The binder covers a lysine-rich surface of methionyl-tRNA formyltransferase from Chlamydiota, made mostly of loops, where exposed backbone and hydrophobic side chains lie among the positive charges. It is a helical minibinder of 70 residues. Nothing here is measured: every structure and outcome is a computed prediction.

Target sequence: MKIIFFGTPKFAADILSYLFENKLNIKAVVTQSDLKKNNRSYFSEVKKVASIYLDDSEIYQPMKASDPSFIDDLKKYEADLFIVVAYGQILKQALLDVPKKECINVHASSLPKYRGAAPIHRAILNGETQSGITIQKMLRKMDTGPTILQNKIDIPENMVFTSLQEKMCQLAKEMLLDVIEKYKKNDVSYIEQDEAQVSYAPKITKEMKQINFENSAKKIFDQIRAFAKNPGAFCKVSINNHQKELKIFESKIALKKLKPKSFEIVDNSLIIGCKENALELVEVQLEGKKKMRASEFIRGVQNQILFH

Starting binder sequence: DDDDEEFFFYMKGKIADVLEFAEEEGLTPEELADEINYYSEEMDRDEILELLEKGFGDNPLAREVIEILR

The predicted pose of the binder on its target:
């Protein structure tokens, strides 16, 4: 089974590493170009993994993946499968048709729910109790292809993004081995997506990480865990008239009525008012300081803090 | 900045391919907005609007997406 792998971010890189470790016949890797924007570098994590196992001549970073000359380069491998995981370019039909058996996509939701760029974050942000991994036949229209295999995963109430992402990645690895075996045996079946059940997971914006205490405690609780343990949802505070960012990595809903942005300290618990109910802060990080328990944080600032 | 100009040029090429797909398949403006969101990488809403206005301002479908994003 000859495979060409397409992917770019860490989620894809970890899957690629697993496929190599399981001795899958990966002939080439295709990933996005390394780019810089606003003095930040956007390096392919997939390229880092591929460079461990493949020669540079087998690692591709095309400006356009569907360019006819690049498609001809890929045809030389006589691949059976393309495996696509968060690659980042739309693939034209001529490229999708290259593999002898299929071009398949790995998506971190229970399709047709959460089509789009950020299914894991959005599932947590929306308070979902379940999600899943879907492996599908890839079509040009994003995340619309028929399902080959779909497995569900629970989202416990206190689960954070980094933990869910790890569980999703582990599930995807196991499912890919199963799907590859189905293609070897010509034992693949498809289930069309129900368009009536479609929902979308658009990419995360910078503004979505900023906490607004005019929202309900439940919404903020889900926001906090959706960005934990990295990079962290944050609010702005003033300490001794100096504005700083306070990251919040863990909270609990408190059934208490407090005016939004006001706070109380009860038995070393820091409780902040929201639109509905309140939040007990549990783990925080003030700008320039180490991550710490909120009980330690309040001993250092007490009545000299304002929440904005 | 040469790096920011290179990024914009790269993204213009990617979004051009999405627009071509949308025209070939007859996507609605809402469907096209979803595809653009997916392929726009690290671009925020204002950057996407700028790219569409400057790069594709004569495209009727892109103009409808501009109105959706505002």
């Amino acid at each position: 089974m000859k495979i060409i792998f397409f992917g770019t971010p860490k989620f894809a890189a970890d899957i690629l590493s697993y496929l190599f470790e399981n001795k899958l016949n990966i002939k080439a890797v295709v990933t996005q170009s390394d780019l810089k924007k606003n003095n930040r570098s956007y390096f392919s994590e997939v390229k880092k993994v591929a460079s461990i196992y493949l020669d540079d001549s087998e690692i591709y970073q095309p400006m356009k993946a569907s360019d006819p000359s690049f498609i001809d380069d890929l045809k030389k491998y006589e691949a059976d499968l393309f495996i696509v995981v968060a690659y980042g370019q739309i693939l034209k039909q001529a490229l999708l048709d290259v593999p002898k058996k299929e071009c398949i996509n790995v998506h971190a939701s229970s399709l047709p729910k959460y089509r789009g760029a950020a299914p894991i974050h959005r599932a947590i942000l929306n308070g979902e109790t379940q999600s899943g991994i879907t492996i599908q036949k890839m079509l040009r229209k994003m995340d619309t292809g028929p399902t080959i295999l779909q497995n569900k995963i629970d989202i416990p109430e206190n689960m954070v993004f980094t933990s869910l992402q790890e569980k999703m990645c582990q599930l995807a690895k196991e499912m890919l081995l199963d799907v590859i075996e189905k293609y070897k045996k010509n034992d693949v079946s498809y289930i069309e997506q129900d368009e009536a059940q479609v929902s979308y997971a658009p990419k995360i914006t910078k503004e979505m990480k900023q906490i607004n205490f005019e929202n309900s405690a439940k919404k903020i609780f889900d926001q906090i865990r959706a960005f934990a343990k990295n990079p962290g949802a944050f609010c702005k505070v003033s300490i001794n008239n100096h504005q700083k960012e306070l990251k919040i990595f863990e909270s609990k809903i408190a059934l208490k009525k407090l005016k939004p942005k006001s706070f109380e300290i009860v038995d070393n618990s820091l409780i902040i008012g929201c639109k509905e109910n309140a939040l007990e802060l549990v783990e925080v990080q003030l700008e320039g300081k180490k991550k710490m328990r909120a009980s330690e944080f309040i001993r250092g600032v007490q009545n000299q803090i304002l929440f904005h | 900045d040469d790096d920011d100009e290179e990024f914009f040029f790269y993204m213009k090429g990617k979004i051009a391919d999405v627009l071509e797909f949308a025209e070939e398949e007859g996507l609605t403006p809402e469907e096209l907005a979803d595809e653009i969101n997916y392929y726009s990488e690290e671009m925020d809403r204002d950057e996407i609007l700028e790219l569409l206005e400057k790069g594709f301002g004569d495209n009727p479908l892109a103009r409808e997406v501009i109105e959706i994003l505002r």

Each mutant is made from the incumbent, the best design so far, and compared with it. All swaps are in the binder.

## Mutant 1: D34Y and D46E

Q: Do D34Y and D46E together weaken or strengthen association with the target?

A: They are predicted to strengthen it, and both carry forward. On binder helix 2, Asp34 rests against target Tyr200, while Tyr34 also reaches target Pro202. Position 46, on helix 3, has no lasting contact either way. The added packing may help, but neither swap is tested alone.

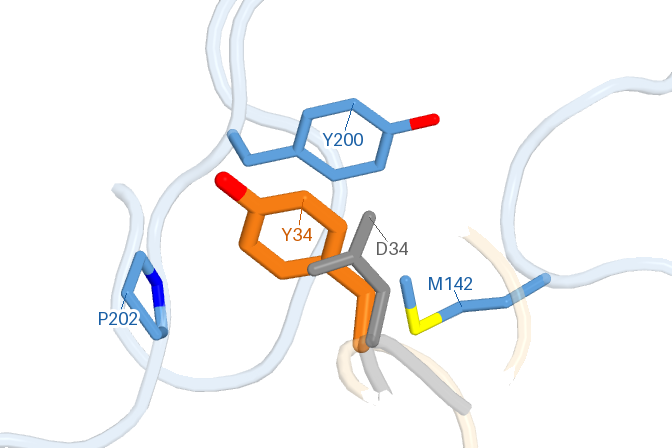
D34Y near target Met142, Tyr200 and Pro202, with the old side chain gray, the new one orange and target residues blue. Here and below, any dashes link polar atoms that lie close in one sampled model; the text follows the consensus of the predictions, so the two can differ.

## Mutant 2: E24V and N37W

Q: Imagine the incumbent with only E24V and N37W changed. How would its affinity compare?

A: Predicted affinity is far lower, and the incumbent stays. Binder Glu24, on helix 1, normally forms a salt bridge with target Arg140, while binder Asn37, on helix 2, hydrogen-bonds to the backbone of target Lys203. The mutant cannot be placed reliably on the target, so lost charge pairing and crowding by tryptophan are only possible explanations.

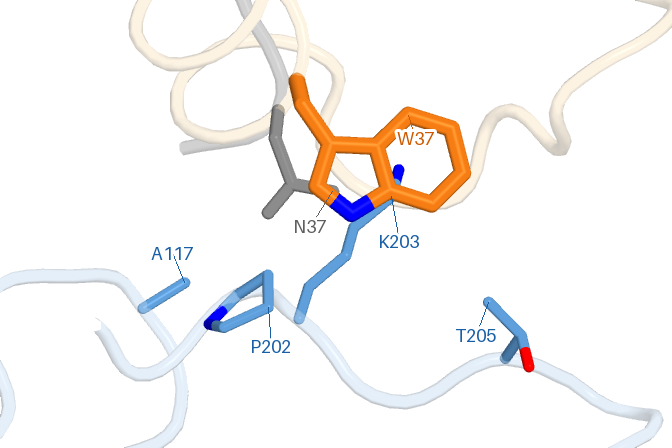
N37W beside target Ala117, Pro202, Lys203 and Thr205.

## Mutant 3: N37D

Q: Is N37D likely to make the binder stickier?

A: Yes, it is predicted to be stickier, and Asp37 joins the incumbent. Like asparagine, it lies against target Pro202 and Lys203 and bonds to the latter's backbone. Elsewhere, binder Tyr10 loses its hydrogen bond to target Gln89. The contacts do not explain the gain, though adding negative charge near a lysine without adding bulk plausibly helps.

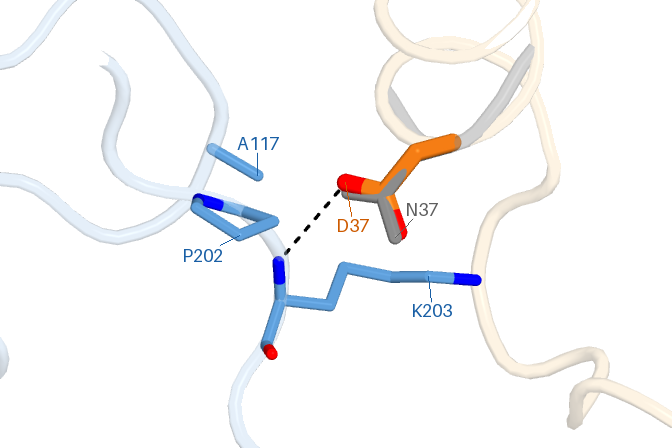
N37D beside target Ala117, Pro202 and Lys203.

## Mutant 4: Y39W

Q: What is the call on Y39W: keep, cut or indifferent?

A: Cut; modelled binding worsens greatly. Either ring on binder helix 2 sits against target Gly88, Gln89 and Ile90, so the contacts reveal no cause. The larger indole may fit this loop poorly, or the tyrosine hydroxyl may matter.

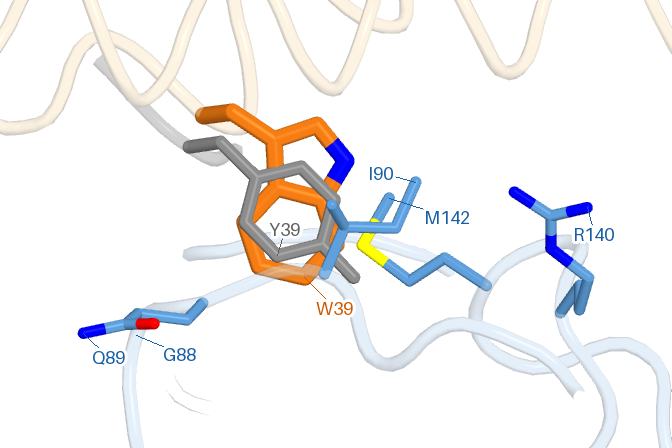
Y39W among target Gly88, Gln89, Ile90, Arg140 and Met142.

## Mutant 5: D17M and S40Q

Q: Does combining D17M with S40Q weaken or strengthen the association?

A: It weakens it sharply in the prediction, and both swaps are dropped. In the incumbent, Asp17 on helix 1 forms salt bridges with target Lys64 and Lys92, and binder loop residue Ser40 hydrogen-bonds to target Lys203. Methionine removes the charge and glutamine needs more room than serine. Either could be responsible, and the mutant's modelled position is too uncertain to tell.

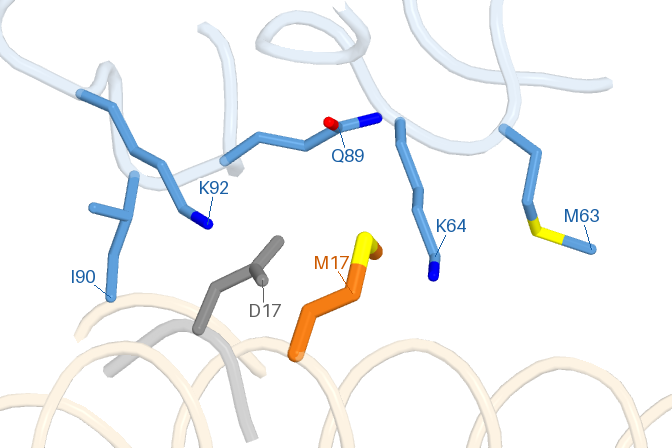
D17M near target Lys64, Ile90 and Lys92.

## Mutant 6: E6G

Q: Suppose the binder differs from the incumbent only by E6G. Where does its affinity stand?

A: Computed affinity is roughly unchanged, so Glu6 stays. This helix 1 residue leans on target Leu35, whereas glycine makes no regular contact. That packing appears to contribute little.

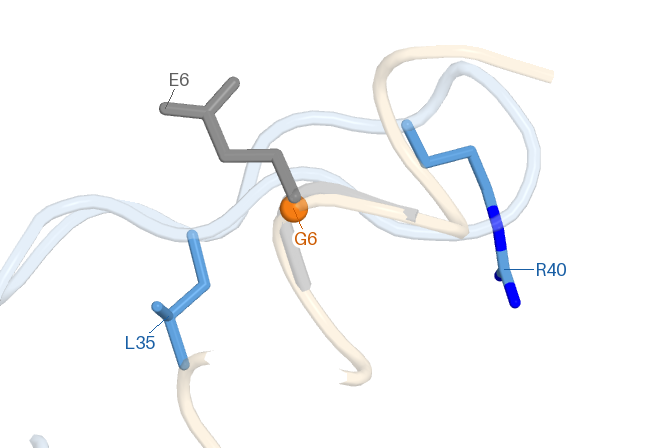
E6G near target Leu35 and Arg40.

## Mutant 7: E6Y and K14N

Q: Are E6Y and K14N likely to make the binder stickier?

A: No, predicted binding is about the same, and neither is kept. On helix 1, binder Lys14 hydrogen-bonds to the backbone of target Gly88, which the shorter Asn14 only grazes. Meanwhile, binder Tyr6 reaches target Met63 as well as Leu35. Binder Phe9 also meets that methionine, and binder Tyr10 gains packing with target Gln32 and a bond to target Gln89. Gains and losses may cancel.

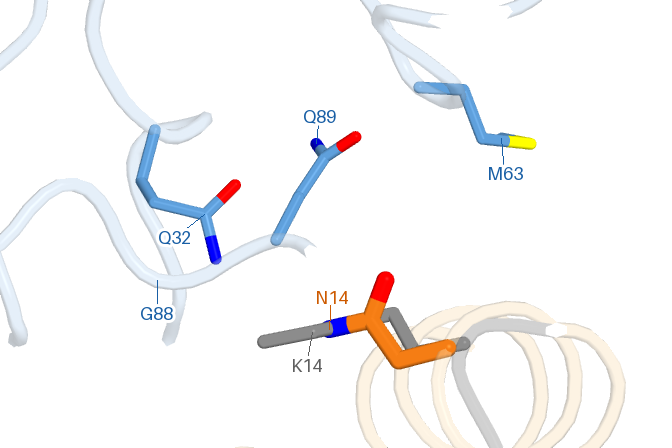
K14N near target Gln32, Met63, Gly88 and Gln89.

## Mutant 8: D37E and E47R

Q: Keep, cut or indifferent: how do D37E and E47R fare together?

A: Cut; predicted binding is much worse. Binder Glu37 loses aspartate's backbone hydrogen bond to target Lys203 and its packing against target Pro202. On binder helix 3, Arg47 gives up glutamate's salt bridge to target Lys37. Binder Glu6 and Phe7 also lose contact with target Leu35 and Lys37, respectively. Extra length at 37 and reversed charge at 47 are both plausible causes.

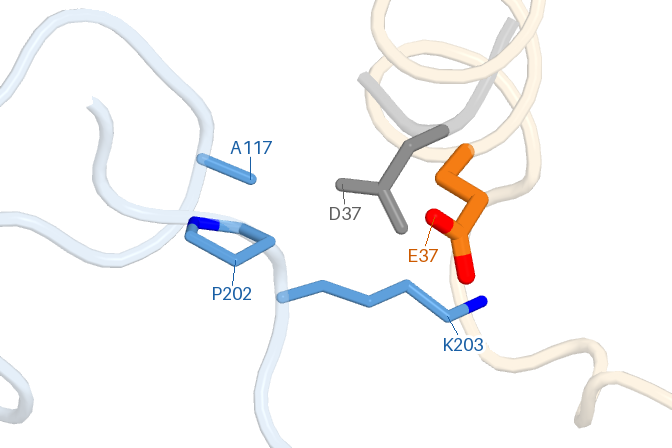
D37E beside target Ala117, Pro202 and Lys203.

## Mutant 9: Y34L and Y38H

Q: Do Y34L and Y38H weaken or strengthen the binder's hold?

A: They strengthen the predicted hold, and both helix 2 swaps enter the incumbent. Binder Leu34 covers target Tyr200, by now the only partner of Tyr34. Binder His38 retains tyrosine's contact with target Met142 but leaves target Gly116 and Ala117.

Elsewhere, binder Phe9 meets target Met63, and binder Tyr10 and Lys14 gain hydrogen bonds to target Gln89 and Gln32, respectively. Binder Glu6 leaves target Leu35, and binder Glu41 loses its bonds to target Gln32 and Lys203. Smaller side chains may let the binder settle differently, though the credit belongs to the pair.

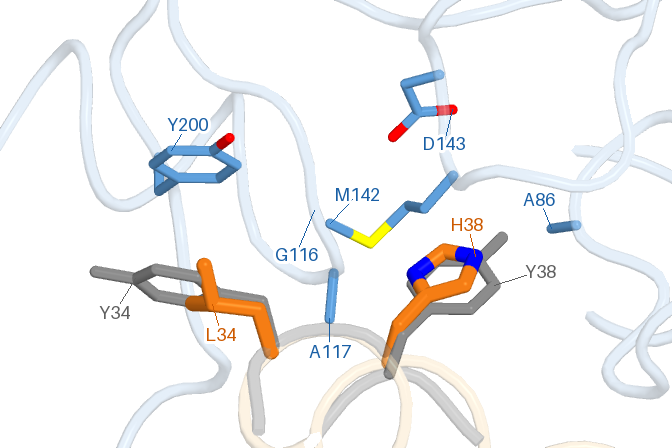
Y38H and Y34L near target Gly116, Ala117, Met142 and Tyr200.

## Mutant 10: G13A

Q: Picture the incumbent with G13A alone. How would affinity compare?

A: It is expected to be comparable, and Gly13 remains. Alanine's methyl group turns a glancing contact between binder helix 1 and target Lys64 into packing. Alanine also generally favors helices, but neither feature brings a clear benefit.

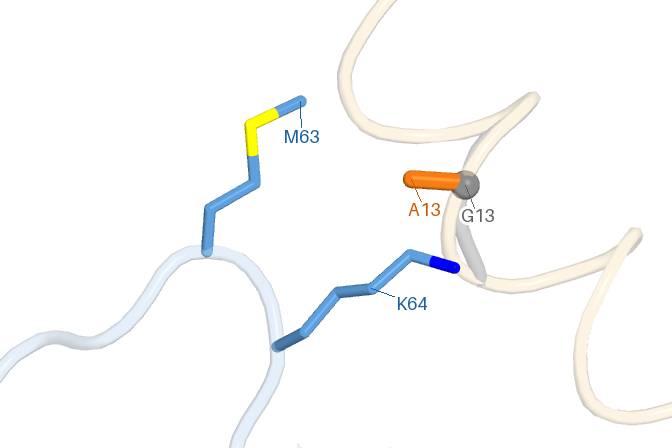
G13A beside target Met63 and Lys64.

## Mutant 11: L34Y and E42Q

Q: Is a binder with L34Y and E42Q likely to be stickier?

A: No, it is predicted to be less sticky, and the incumbent holds. Binder Tyr34 adds contact with target Pro202 alongside Tyr200. In the binder's loop, Gln42 trades glutamate's hydrogen bond to target Gln32 for packing against target Tyr42. Either swap could carry the cost, and broader contact evidently does not guarantee improvement.

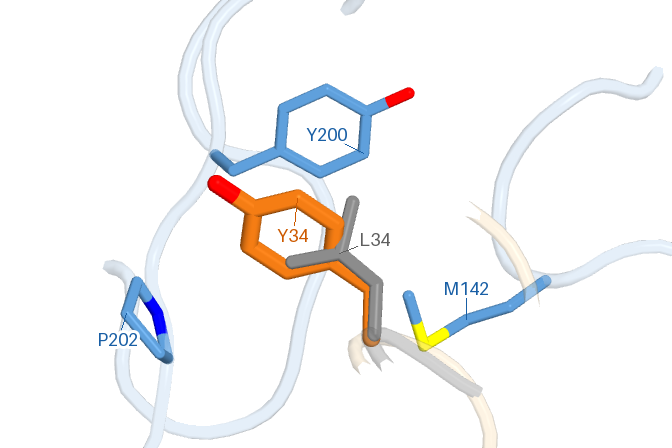
L34Y near target Met142, Tyr200 and Pro202.

## Mutant 12: Y10N

Q: Should Y10N be kept, cut or treated with indifference?

A: Cut; computed binding worsens. From helix 1, binder Tyr10 spans target Gln32, Ser33, Leu35 and Met63, and hydrogen-bonds to target Gln32, Gln89 and the Ser33 backbone. Asparagine retains only the Leu35 contact. Binder Lys14 and Glu42 also lose their bonds to target Gln32, and binder Asp17 its salt bridge to target Lys92. The tyrosine's ring and hydroxyl seem to organize a wider network.

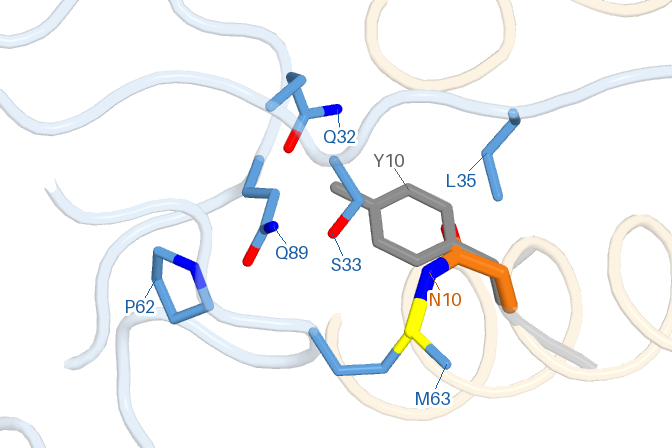
Y10N among target Gln32, Ser33, Leu35, Met63 and Gln89.

## Mutant 13: R45Y

Q: Does R45Y weaken or strengthen the association?

A: It is predicted to do neither, so Arg45 stays. On binder helix 3, arginine has no consistent partner, while tyrosine lies against target Lys203 and Thr205. This added packing may be too peripheral to matter.

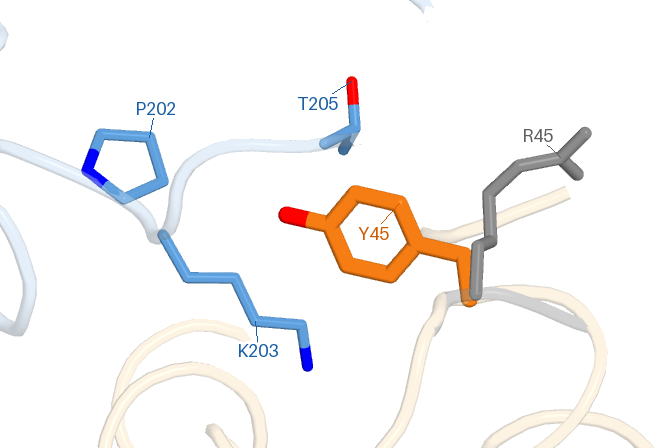
R45Y near target Pro202, Lys203 and Thr205.

## Mutant 14: D44E

Q: If D44E is the only difference from the incumbent, how does affinity compare?

A: Modelled affinity is similar, and the swap is left out. The longer glutamate in the binder's loop rests against target Lys206, which aspartate only brushes. No salt bridge appears, which may be why the extra reach achieves little.

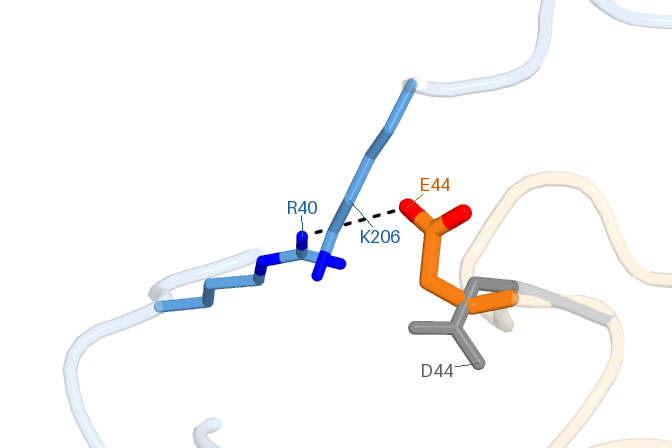
D44E near target Arg40 and Lys206.

## Mutant 15: M43Q and E47D

Q: Would M43Q with E47D make the binder stickier?

A: No, it is predicted to be far less sticky, and both are discarded. Binder loop residue Met43 normally bonds through its backbone to target Lys203, and binder Glu47 pairs with target Lys37. Glutamine might reshape the loop, or aspartate might fall short of the lysine. Without a trustworthy model of the mutant complex, both ideas remain guesses.

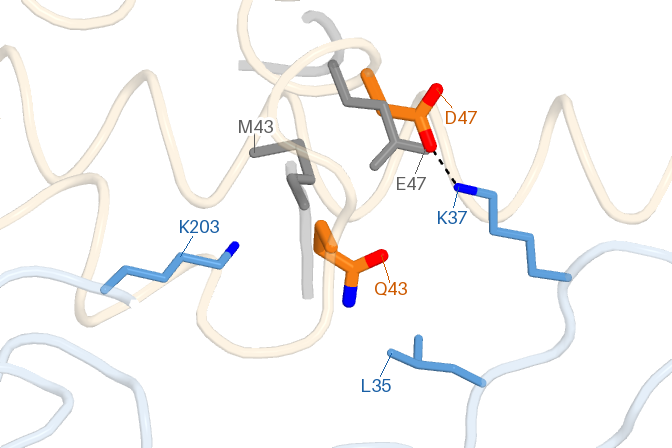
M43Q and E47D with target Leu35, Lys37 and Lys203.

## Mutant 16: E42Q and R45Y

Q: What is the verdict on E42Q with R45Y: keep, cut or indifferent?

A: Indifferent; predicted binding is flat, and the incumbent stands. Binder Gln42 gives up the bond to target Gln32, but nestles against target Tyr42 and bonds to it through its own backbone. Binder Tyr45 again meets target Lys203 and Thr205. Since R45Y alone is neutral, E42Q looks tolerable too, which points tentatively to L34Y as the liability in mutant 11.

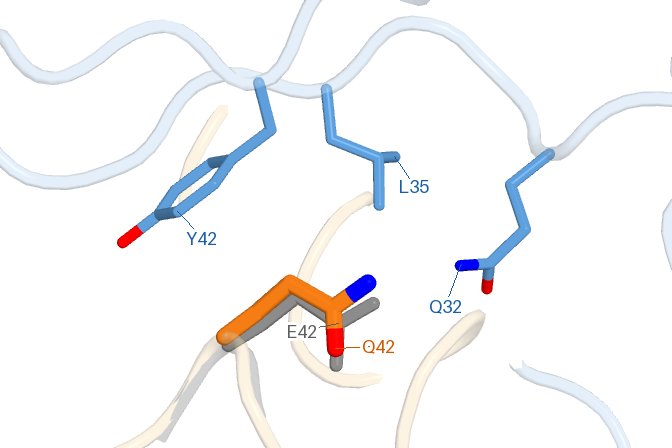
E42Q near target Gln32, Leu35 and Tyr42.

## Mutant 17: E6A

Q: Does E6A weaken or strengthen association with the target?

A: Neither, according to the prediction, and Glu6 is retained. In this incumbent, binder position 6 has no lasting target contact as either glutamate or alanine, consistent with its earlier tolerance of glycine.

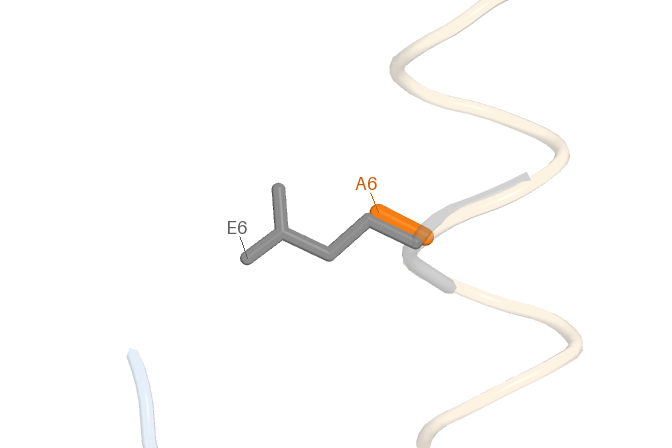
E6A, with no target residue close enough to be drawn.

## The resulting design

The best design overall is mutant 9, whose predicted binding is far better than that of the starting binder and whose interface is modelled with confidence. Relative to the start, it carries D34L, N37D, Y38H and D46E.

Final binder sequence: DDDDEEFFFYMKGKIADVLEFAEEEGLTPEELALEIDHYSEEMDREEILELLEKGFGDNPLAREVIEILR

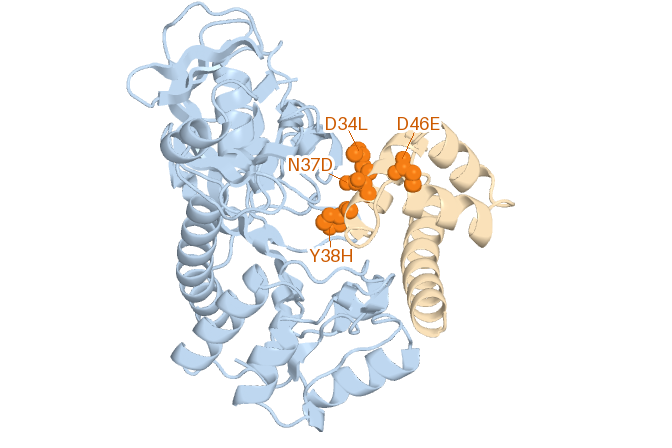
The whole final complex, with the target pale blue, the binder pale orange and side chains that differ from the start as orange spheres.

## What this target wants

The predictions favor acidic side chains placed to meet the target's positive charges. Binder Asp17 pairs with target Lys64 and Lys92, and binder Glu20, Glu24, Glu31 and Glu47 pair with target Lys92, Arg140, Lys141 and Lys37, respectively. Mutants altering position 17, 24 or 47 fare much worse, although each includes a second swap. The only gain traced to a single swap is the short, acidic Asp37, beside target Lys203.

For packing, the predictions favor fit over bulk. Binder Tyr10 links the target's Gln32, Met63 and Gln89 loops, and binder Tyr39 lies along target Gly88 to Ile90. Binder Leu34 and His38, against target Tyr200 and Met142, together do better than tyrosines. Binder Phe7 and Phe21 add hydrophobic contact but are never varied.

The predictions argue against asparagine at binder position 10 and tryptophan at 39. Less directly, they discourage larger residues at 37 and replacing binder Ser40 or Met43, which both bond to target Lys203. Binder positions 6, 13, 44 and 45 tolerate the swaps tried, but added contact there brings no clear gain in predicted affinity.